Designing a minibinder against a Staphylococcus YolD-like family protein

The target was a YolD-like family protein from Staphylococcus: MVLLNGVPFATIPEQYERLEQYIKDQTKIEKPILSQDQIEDINFRLSEKNSKSQKVEVQYFHDGHILSIYGSITKIDNWENTLYIKSHQNIISINLSNIYQID

The starting design was an 84-residue minibinder: DAEFMRKFHAIMRKYYAKRQELLKGKALGPQTPGKNIYIQTEAELARIEEIYRERDAELDALWREYRRRNPEAAGMSLMEFLNQ

A model of the two together, with the target as the first chain:
Amino acid sequence: MVLLNGVPFATIPEQYERLEQYIKDQTKIEKPILSQDQIEDINFRLSEKNSKSQKVEVQYFHDGHILSIYGSITKIDNWENTLYIKSHQNIISINLSNIYQID
Amino acid sequence: DAEFMRKFHAIMRKYYAKRQELLKGKALGPQTPGKNIYIQTEAELARIEEIYRERDAELDALWREYRRRNPEAAGMSLMEFLNQ
Repeated sequence: MVLLNGVPFATIPEQYERLEQYIKDQTKIEKPILSQDQIEDINFRLSEKNSKSQKVEVQYFHDGHILSIYGSITKIDNWENTLYIKSHQNIISINLSNIYQID
Repeated sequence: DAEFMRKFHAIMRKYYAKRQELLKGKALGPQTPGKNIYIQTEAELARIEEIYRERDAELDALWREYRRRNPEAAGMSLMEFLNQ
């Protein structure tokens, strides 16, 4: 899994980066379909974590893979269904429809 | 009300376009990027929040005008109205 801290892997030799991308392309999955109960649980946990200013681990679908980010919710926009998470020095924006699980 | 919905969508399109211009080149995953995953700085988020404030002001003005013409919507938020 590629580390998603907002910085590309400049410390991995280019050959290893090409191999890792090839492996990722070979292991892609289709976007999971969540049940209504799963969607409601995600919404409840997001609201709870946001109201209590708790750090959150978000698993999300991106480019054929389920990836994870740990950080603090900085903004949720319900008009565009976008979650903004601060992890280290970066803000990652994720569409709510791509969230797989909140921990 | 078709006129109301046309105005609503125009506001949403206007501010979505402004946001997308700020996010140009910020998407993760150059091979098949998810359009909704971006890397930003805090300064860039602050500029997005300005866009959101302007959008919300226009939506509030539109909603007030609609409520003035439609008393049955009193006490209801725009989001609640659209989710009916």

All structures and effects on binding described here were computed, and none was measured.

The first round put alanine in place of Arg19, in the binder's first helix, where the arginine made a salt bridge with target Glu80 and a hydrogen bond to target Tyr84. The modelled interaction got much weaker, and the starting design remained the current lead. The variant could not be placed on the target with confidence. A methyl group can make neither polar contact, so their loss was a plausible cause.

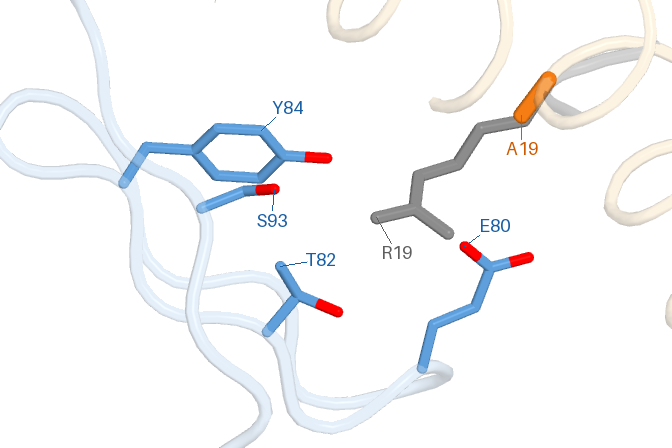
Alanine in place of Arg19, laid onto the earlier pose near target Glu80, Thr82, Tyr84 and Ser93, with the old side chain gray, the new one orange and target residues blue. Throughout, dashed lines are the polar contacts of just the one model drawn; the discussion ignores those that don't recur across predictions.

Next came valine in place of Ile37, a loop residue just ahead of the binder's strand that rested against target Tyr60 and His62. This was predicted to boost binding, and the variant became the current lead. Valine kept both contacts, while binder Lys35 now touched target Asn95. Losing one carbon while keeping the branched shape may have let the loop settle better against the aromatic rings.

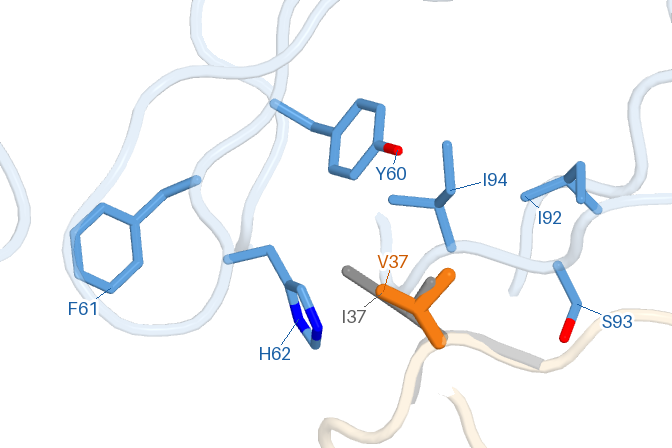
Valine in place of Ile37, with target Tyr60, Phe61, His62 and Ile94.

The third round tried glutamate in place of Lys35, in the same loop. The lysine touched target Asn95, hydrogen-bonded to target Ser97 and lay close to target Lys31. The modelled interaction became much stronger, and the change was carried forward with Val37. Glutamate lay against target Phe61, with its backbone bonded to target His62, and the backbone of binder Gly34 gained a bond to target Asn98. Elsewhere, binder Arg19 traded its bonds with target Glu80 and Tyr84 for one with Thr82, and binder Tyr52 lost its bond to Glu80. Relief of the repulsion between the lysines probably helped, as did the loop's new seating.

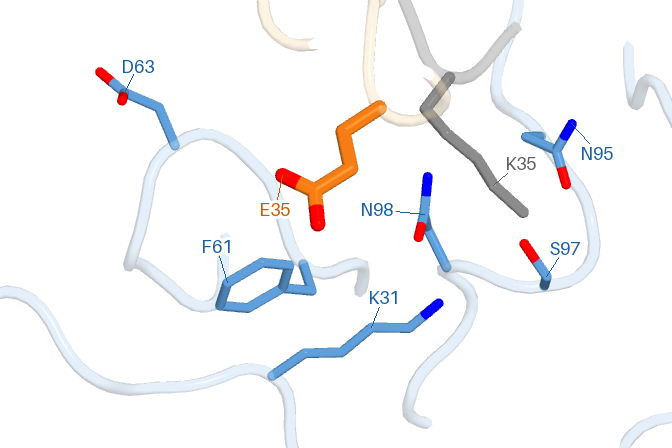
Glutamate in place of Lys35, with target Lys31, Phe61, Asp63, Asn95, Ser97 and Asn98.

On the binder's strand, glutamine went in place of Ile39, which sat against target Asn90 and Ile92. The change was predicted to diminish binding sharply and was dropped. Glutamine reached the same two residues, although binder Arg19 lost its bond to target Thr82. A polar amide was presumably a poor partner for the hydrocarbon side chain of Ile92.

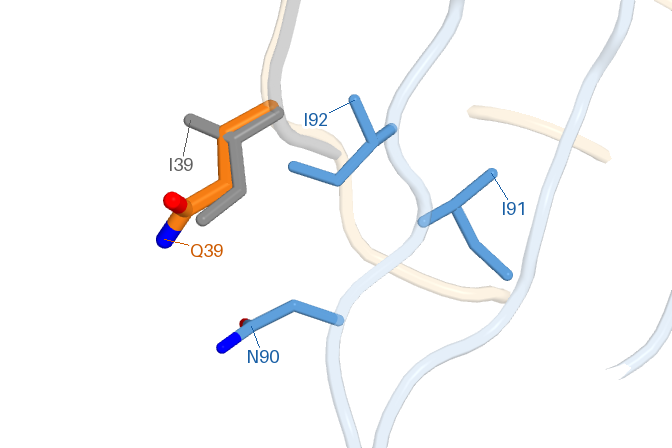
Glutamine in place of Ile39, with the old binder laid onto the new pose beside target Asn90, Ile91 and Ile92.

Leucine was then tried in place of Ile39, at the same contact with target Asn90 and Ile92. The modelled interaction stayed about the same, and the current lead kept isoleucine. Leucine preserved both contacts, suggesting that an aliphatic side chain of this size mattered more than where it branched.

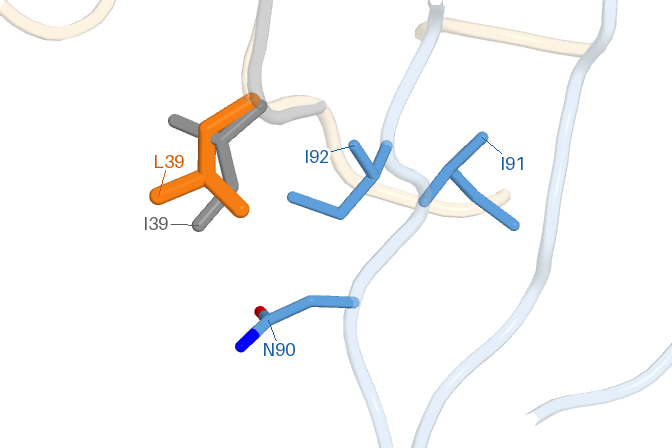
Leucine in place of Ile39, with target Asn90, Ile91 and Ile92.

Round six put asparagine in place of Arg55, in the binder's second helix. The arginine formed a salt bridge with target Asp77 and leaned on target Trp79. A far weaker modelled interaction followed, so arginine stayed. No reliable arrangement of the complex emerged, but asparagine is short and neutral, and probably could neither balance the aspartate's charge nor cover the indole ring.

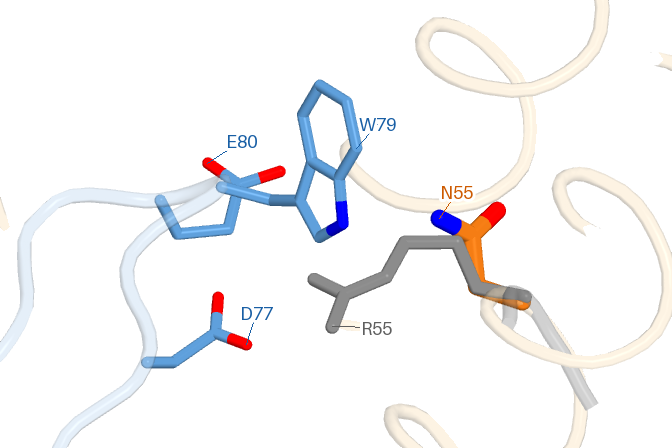
Asparagine in place of Arg55, laid onto the earlier pose near target Asp77, Trp79 and Glu80.

The next change was tryptophan in place of Gln40, a binder strand residue paired backbone to backbone with target Ile91. It was predicted to diminish binding and was not kept. Tryptophan preserved the pairing, touched target Tyr84, Ile91, Ile92 and Ser93, and hydrogen-bonded to Ser93. Other contacts appeared too, but binder Ile39 came away from target Ile92, and binder Glu42 from target Lys86. The large ring may have made its contacts at the expense of its neighbours' fit.

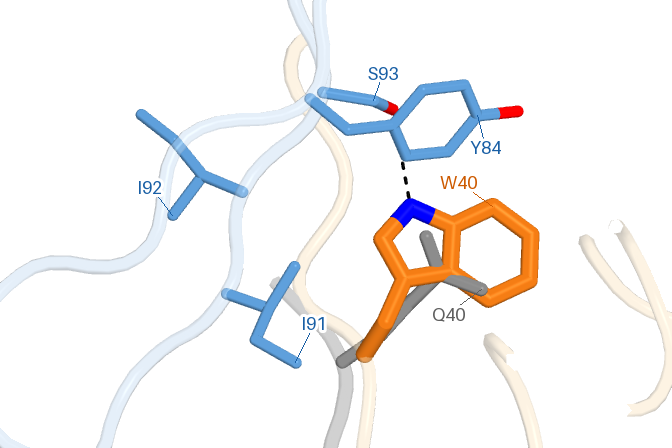
Tryptophan in place of Gln40, with target Tyr84, Ile91, Ile92 and Ser93.

In the binder's second helix, glutamate went in place of Leu45, which covered target Tyr84 and Ile91. The modelled interaction weakened greatly, and the leucine was retained. The variant's position on the target was too uncertain to read contacts from. The likely difficulty was the cost of stripping water from a carboxylate to set it against a largely nonpolar patch.

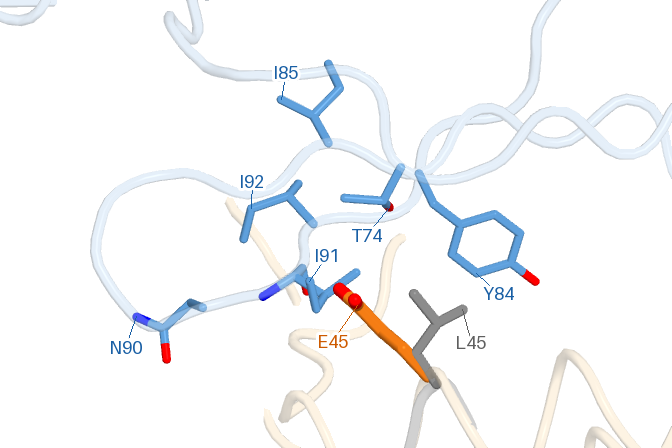
Glutamate in place of Leu45, laid onto the earlier pose near target Thr74, Tyr84 and Ile91.

Round nine tested valine in place of Leu82, in the binder's third helix, one of several side chains around target Trp79. Predicted binding was essentially unchanged, and the current lead stood. Valine still reached the tryptophan, and binder Arg19 regained a bond to target Tyr84. With so many neighbours sharing the ring, a modest trim to this one seemed tolerable.

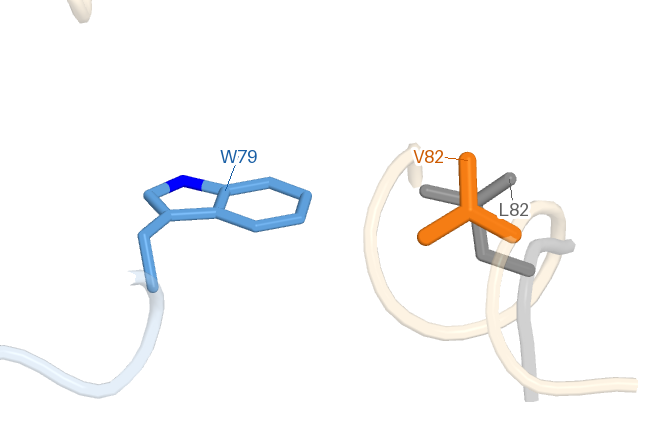
Valine in place of Leu82, with target Trp79.

Arginine in place of Tyr52 came next. This tyrosine, in the binder's second helix, lay against target Asp77 and Tyr84 and hydrogen-bonded to the latter. The change was predicted to diminish binding greatly and was set aside. Arginine touched target Lys75 and Asp77 but no longer engaged Tyr84, while binder Arg19 switched from target Thr82 to Glu80. Placing a positive charge beside Lys75 and giving up the bond to Tyr84 probably both counted against it.

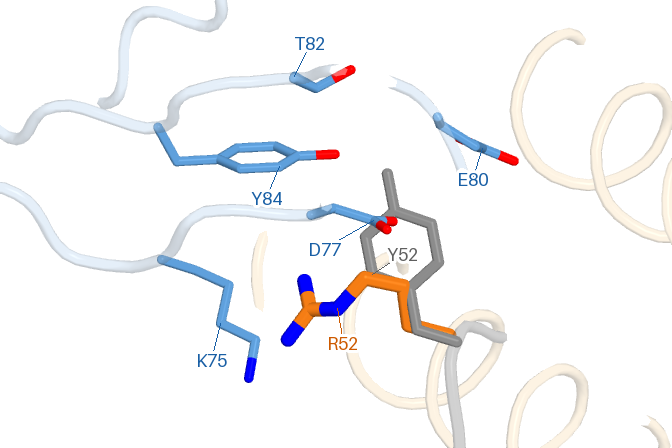
Arginine in place of Tyr52, with target Lys75, Asp77 and Tyr84.

The following round put glutamate in place of Tyr52, again removing the ring that met target Asp77 and Tyr84. The modelled interaction got stronger, and Glu52 joined Glu35 and Val37 in the current lead. Glutamate formed a salt bridge with target Lys75 and kept a hydrogen bond to Tyr84, which apparently outweighed its closeness to the negative Asp77. Together with the arginine result, this pointed to Lys75 as setting the charge preference here. In the binder's loop, the backbone bond to target His62 passed from Leu28 to Pro30.

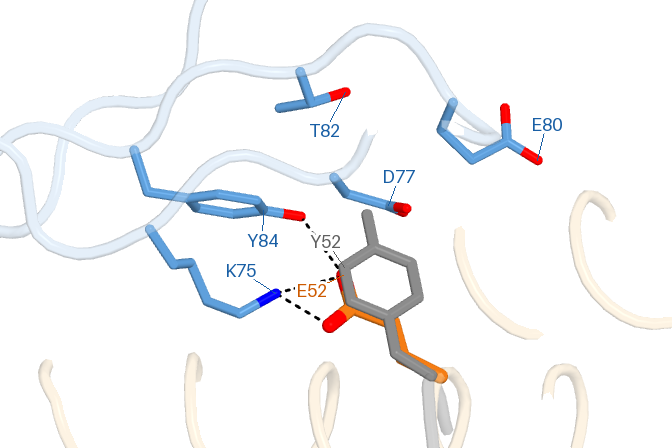
Glutamate in place of Tyr52, with target Lys75, Asp77 and Tyr84.

Round twelve tried glutamate in place of Gln40, whose backbone paired the binder's strand with target Ile91. This left the modelled interaction much weaker, and glutamine stayed. The glutamate made no lasting contact with the target. The loop shifted too: binder Asn36 reached target Tyr60 and Phe61, while binder Pro30 lost its bond to His62 and binder Glu35 left Phe61. Since the two side chains are nearly the same shape, the added charge was the likely disturbance.

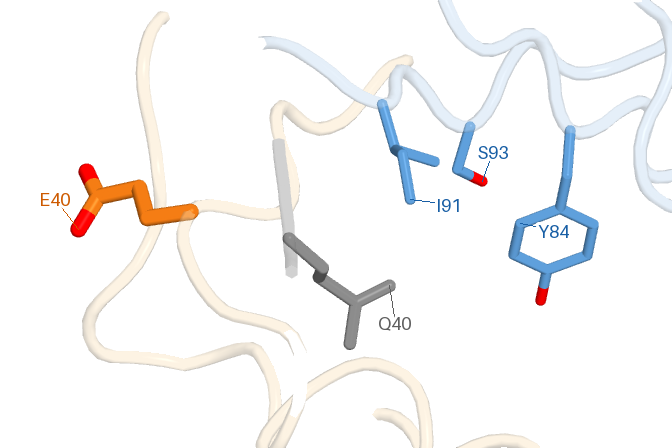
Glutamate in place of Gln40, with target Tyr84, Ile91 and Ser93.

Phenylalanine then went in place of Ile39, the binder strand residue facing target Asn90 and Ile92. It was predicted to diminish binding markedly and was discarded. The ring touched both residues, but binder Glu35 lost its bond to the backbone of target Asp63, and the bond to target His62 reverted from binder Pro30 to Leu28. Taken with glutamine and leucine, this suggested that the site needed moderate size as well as nonpolar character.

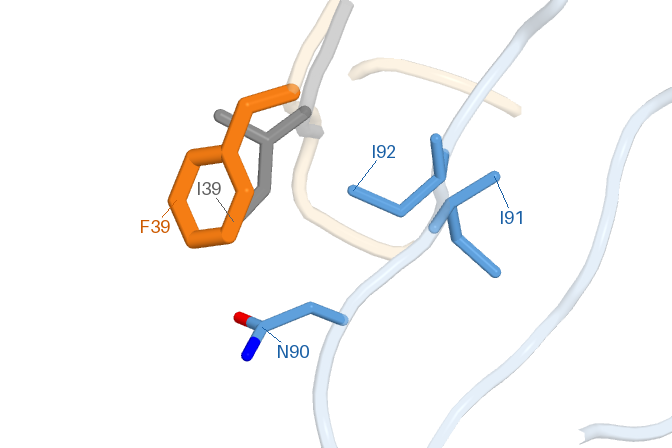
Phenylalanine in place of Ile39, with target Asn90, Ile91 and Ile92.

Back in the binder's loop, alanine was tested in place of Glu35, which in the current lead touched target Phe61 and hydrogen-bonded to the backbone of target Asp63. The modelled interaction became far weaker, so glutamate was retained. Alanine only grazed target His62, and the bonds from binder Pro30 to His62 and from binder Arg19 to target Thr82 disappeared. Glutamate therefore seemed to contribute something of its own, beyond removing the original lysine's charge.

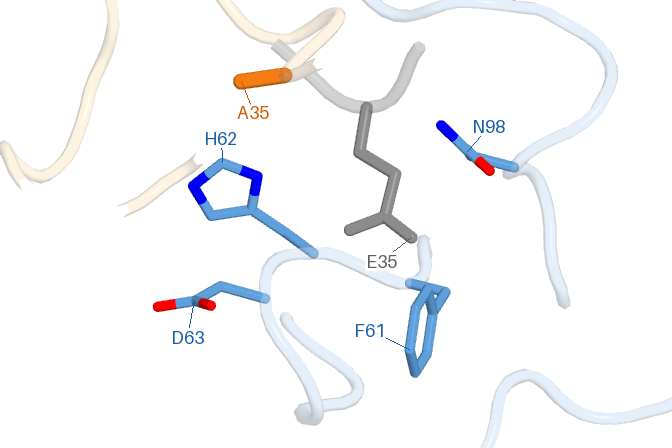
Alanine in place of Glu35, with target Phe61, His62, Asp63 and Asn98.

Round fifteen put isoleucine in place of Tyr38, a binder strand residue joined to target Ser93 by a hydrogen bond between backbones. The change was predicted to diminish binding steeply and went no further. That bond survived, but binder Pro30 lost its contacts with target His62 and Asp63, and binder Arg19 its bond to target Thr82. The local contact did not explain the result, though the tyrosine may have supported the binder's own structure.

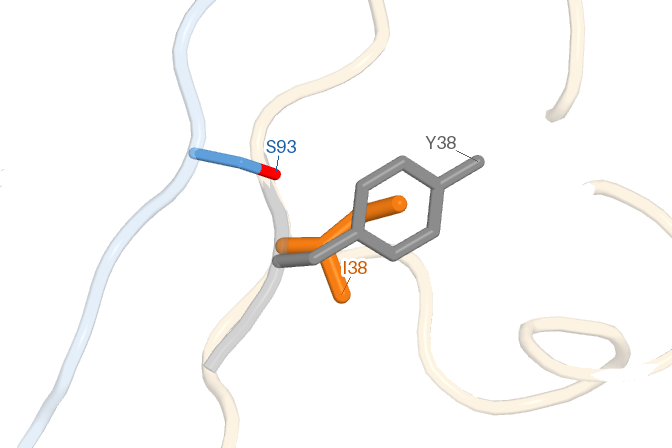
Isoleucine in place of Tyr38, with target Ser93.

Leucine was also tried in place of Tyr38, at the same backbone pairing with target Ser93. Here too the modelled interaction got much weaker, and tyrosine stayed. The pairing held and binder Asn36 added another with target Asn95, yet the same Pro30 and Arg19 contacts were lost. Similar losses with two differently branched side chains suggested that the aromatic ring or its hydroxyl mattered indirectly.

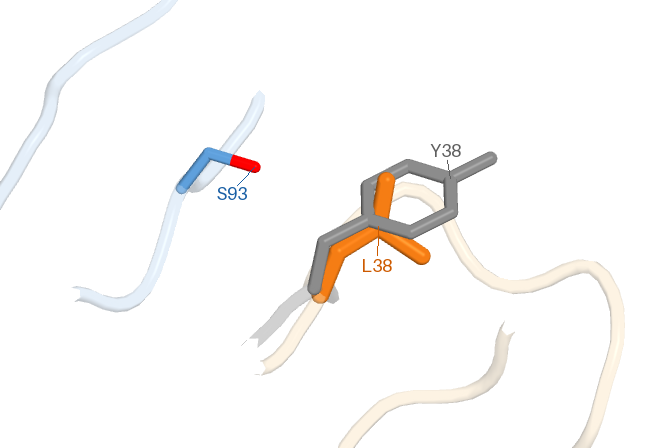
Leucine in place of Tyr38, with target Ser93.

The next round placed leucine in place of Glu35, the binder loop residue that met target Phe61 and the backbone of Asp63. Predicted binding diminished greatly, leaving the current lead as it was. Leucine lay against target Asn95 instead, much as lysine had, and its backbone bonded to target Asn98, while binder Gly34 and Pro30 lost their backbone bonds to the target. Bulk alone apparently could not stand in for a carboxylate able to accept a hydrogen bond.

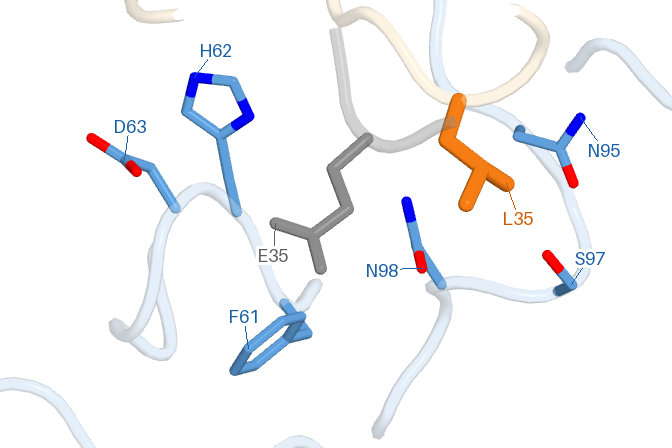
Leucine in place of Glu35, with target Phe61, His62, Asp63, Asn95 and Asn98.

Round eighteen tested alanine in place of Gly34, a binder loop residue whose backbone bonded to target Asn98. The modelled interaction came out far weaker, and glycine was kept. The bond to Asn98 remained, but binder Pro30 left target His62 and Asp63, binder Gln31 took over at Asp63, and binder Glu35 came off target Phe61. Glycine allows backbone angles that are costly for other residues, so even a methyl group may have reshaped the loop.

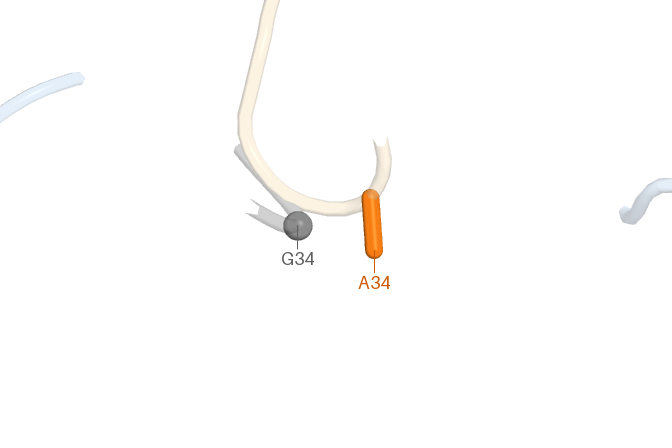
Alanine in place of Gly34, with no target residue near enough to be drawn.

The best design overall was the one from round eleven, with glutamate in place of Lys35, valine in place of Ile37 and glutamate in place of Tyr52. Its modelled interaction was much stronger than that of the starting design, and its interface was predicted with confidence.

Its sequence was: DAEFMRKFHAIMRKYYAKRQELLKGKALGPQTPGENVYIQTEAELARIEEIERERDAELDALWREYRRRNPEAAGMSLMEFLNQ

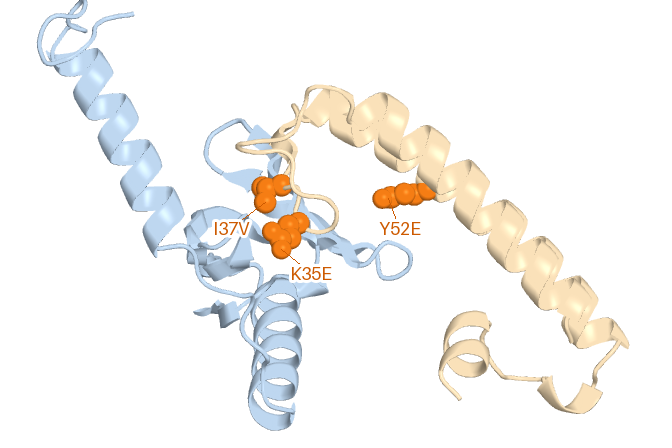
The whole final complex, with the target pale blue, the binder pale orange and the side chains that differ from the start as orange spheres.

The predictions favored a binder whose strand paired with target Ile91 and Ser93 through the backbones of Gln40 and Tyr38, with nonpolar contacts alongside: isoleucine or leucine at binder position 39 against target Ile92, and binder Leu45 over target Tyr84 and Ile91. Target Trp79 was surrounded by binder Phe8, Met12, Arg55, Leu59, Leu78, Met79 and Leu82. Of these only Arg55 and Leu82 were varied, and the latter tolerated valine.

Among polar residues, the predictions favored binder Arg55 opposite target Asp77, binder Glu52 bridging target Lys75 and Tyr84, and binder Arg19 near target Glu80 and Thr82. In the binder's loop they preferred glycine at 34, glutamate at 35 beside target Phe61 and Asp63, and valine at 37 against target Tyr60 and Ile94. They argued against shortening either arginine, a positive charge at 35 or 52, a nonpolar residue at 35, a carboxylate at 40 or 45, an amide at 39, and large rings at 39 or 40. They also favored leaving Gly34, Tyr38 and Gln40 alone, even though those binder residues met the target through their backbones.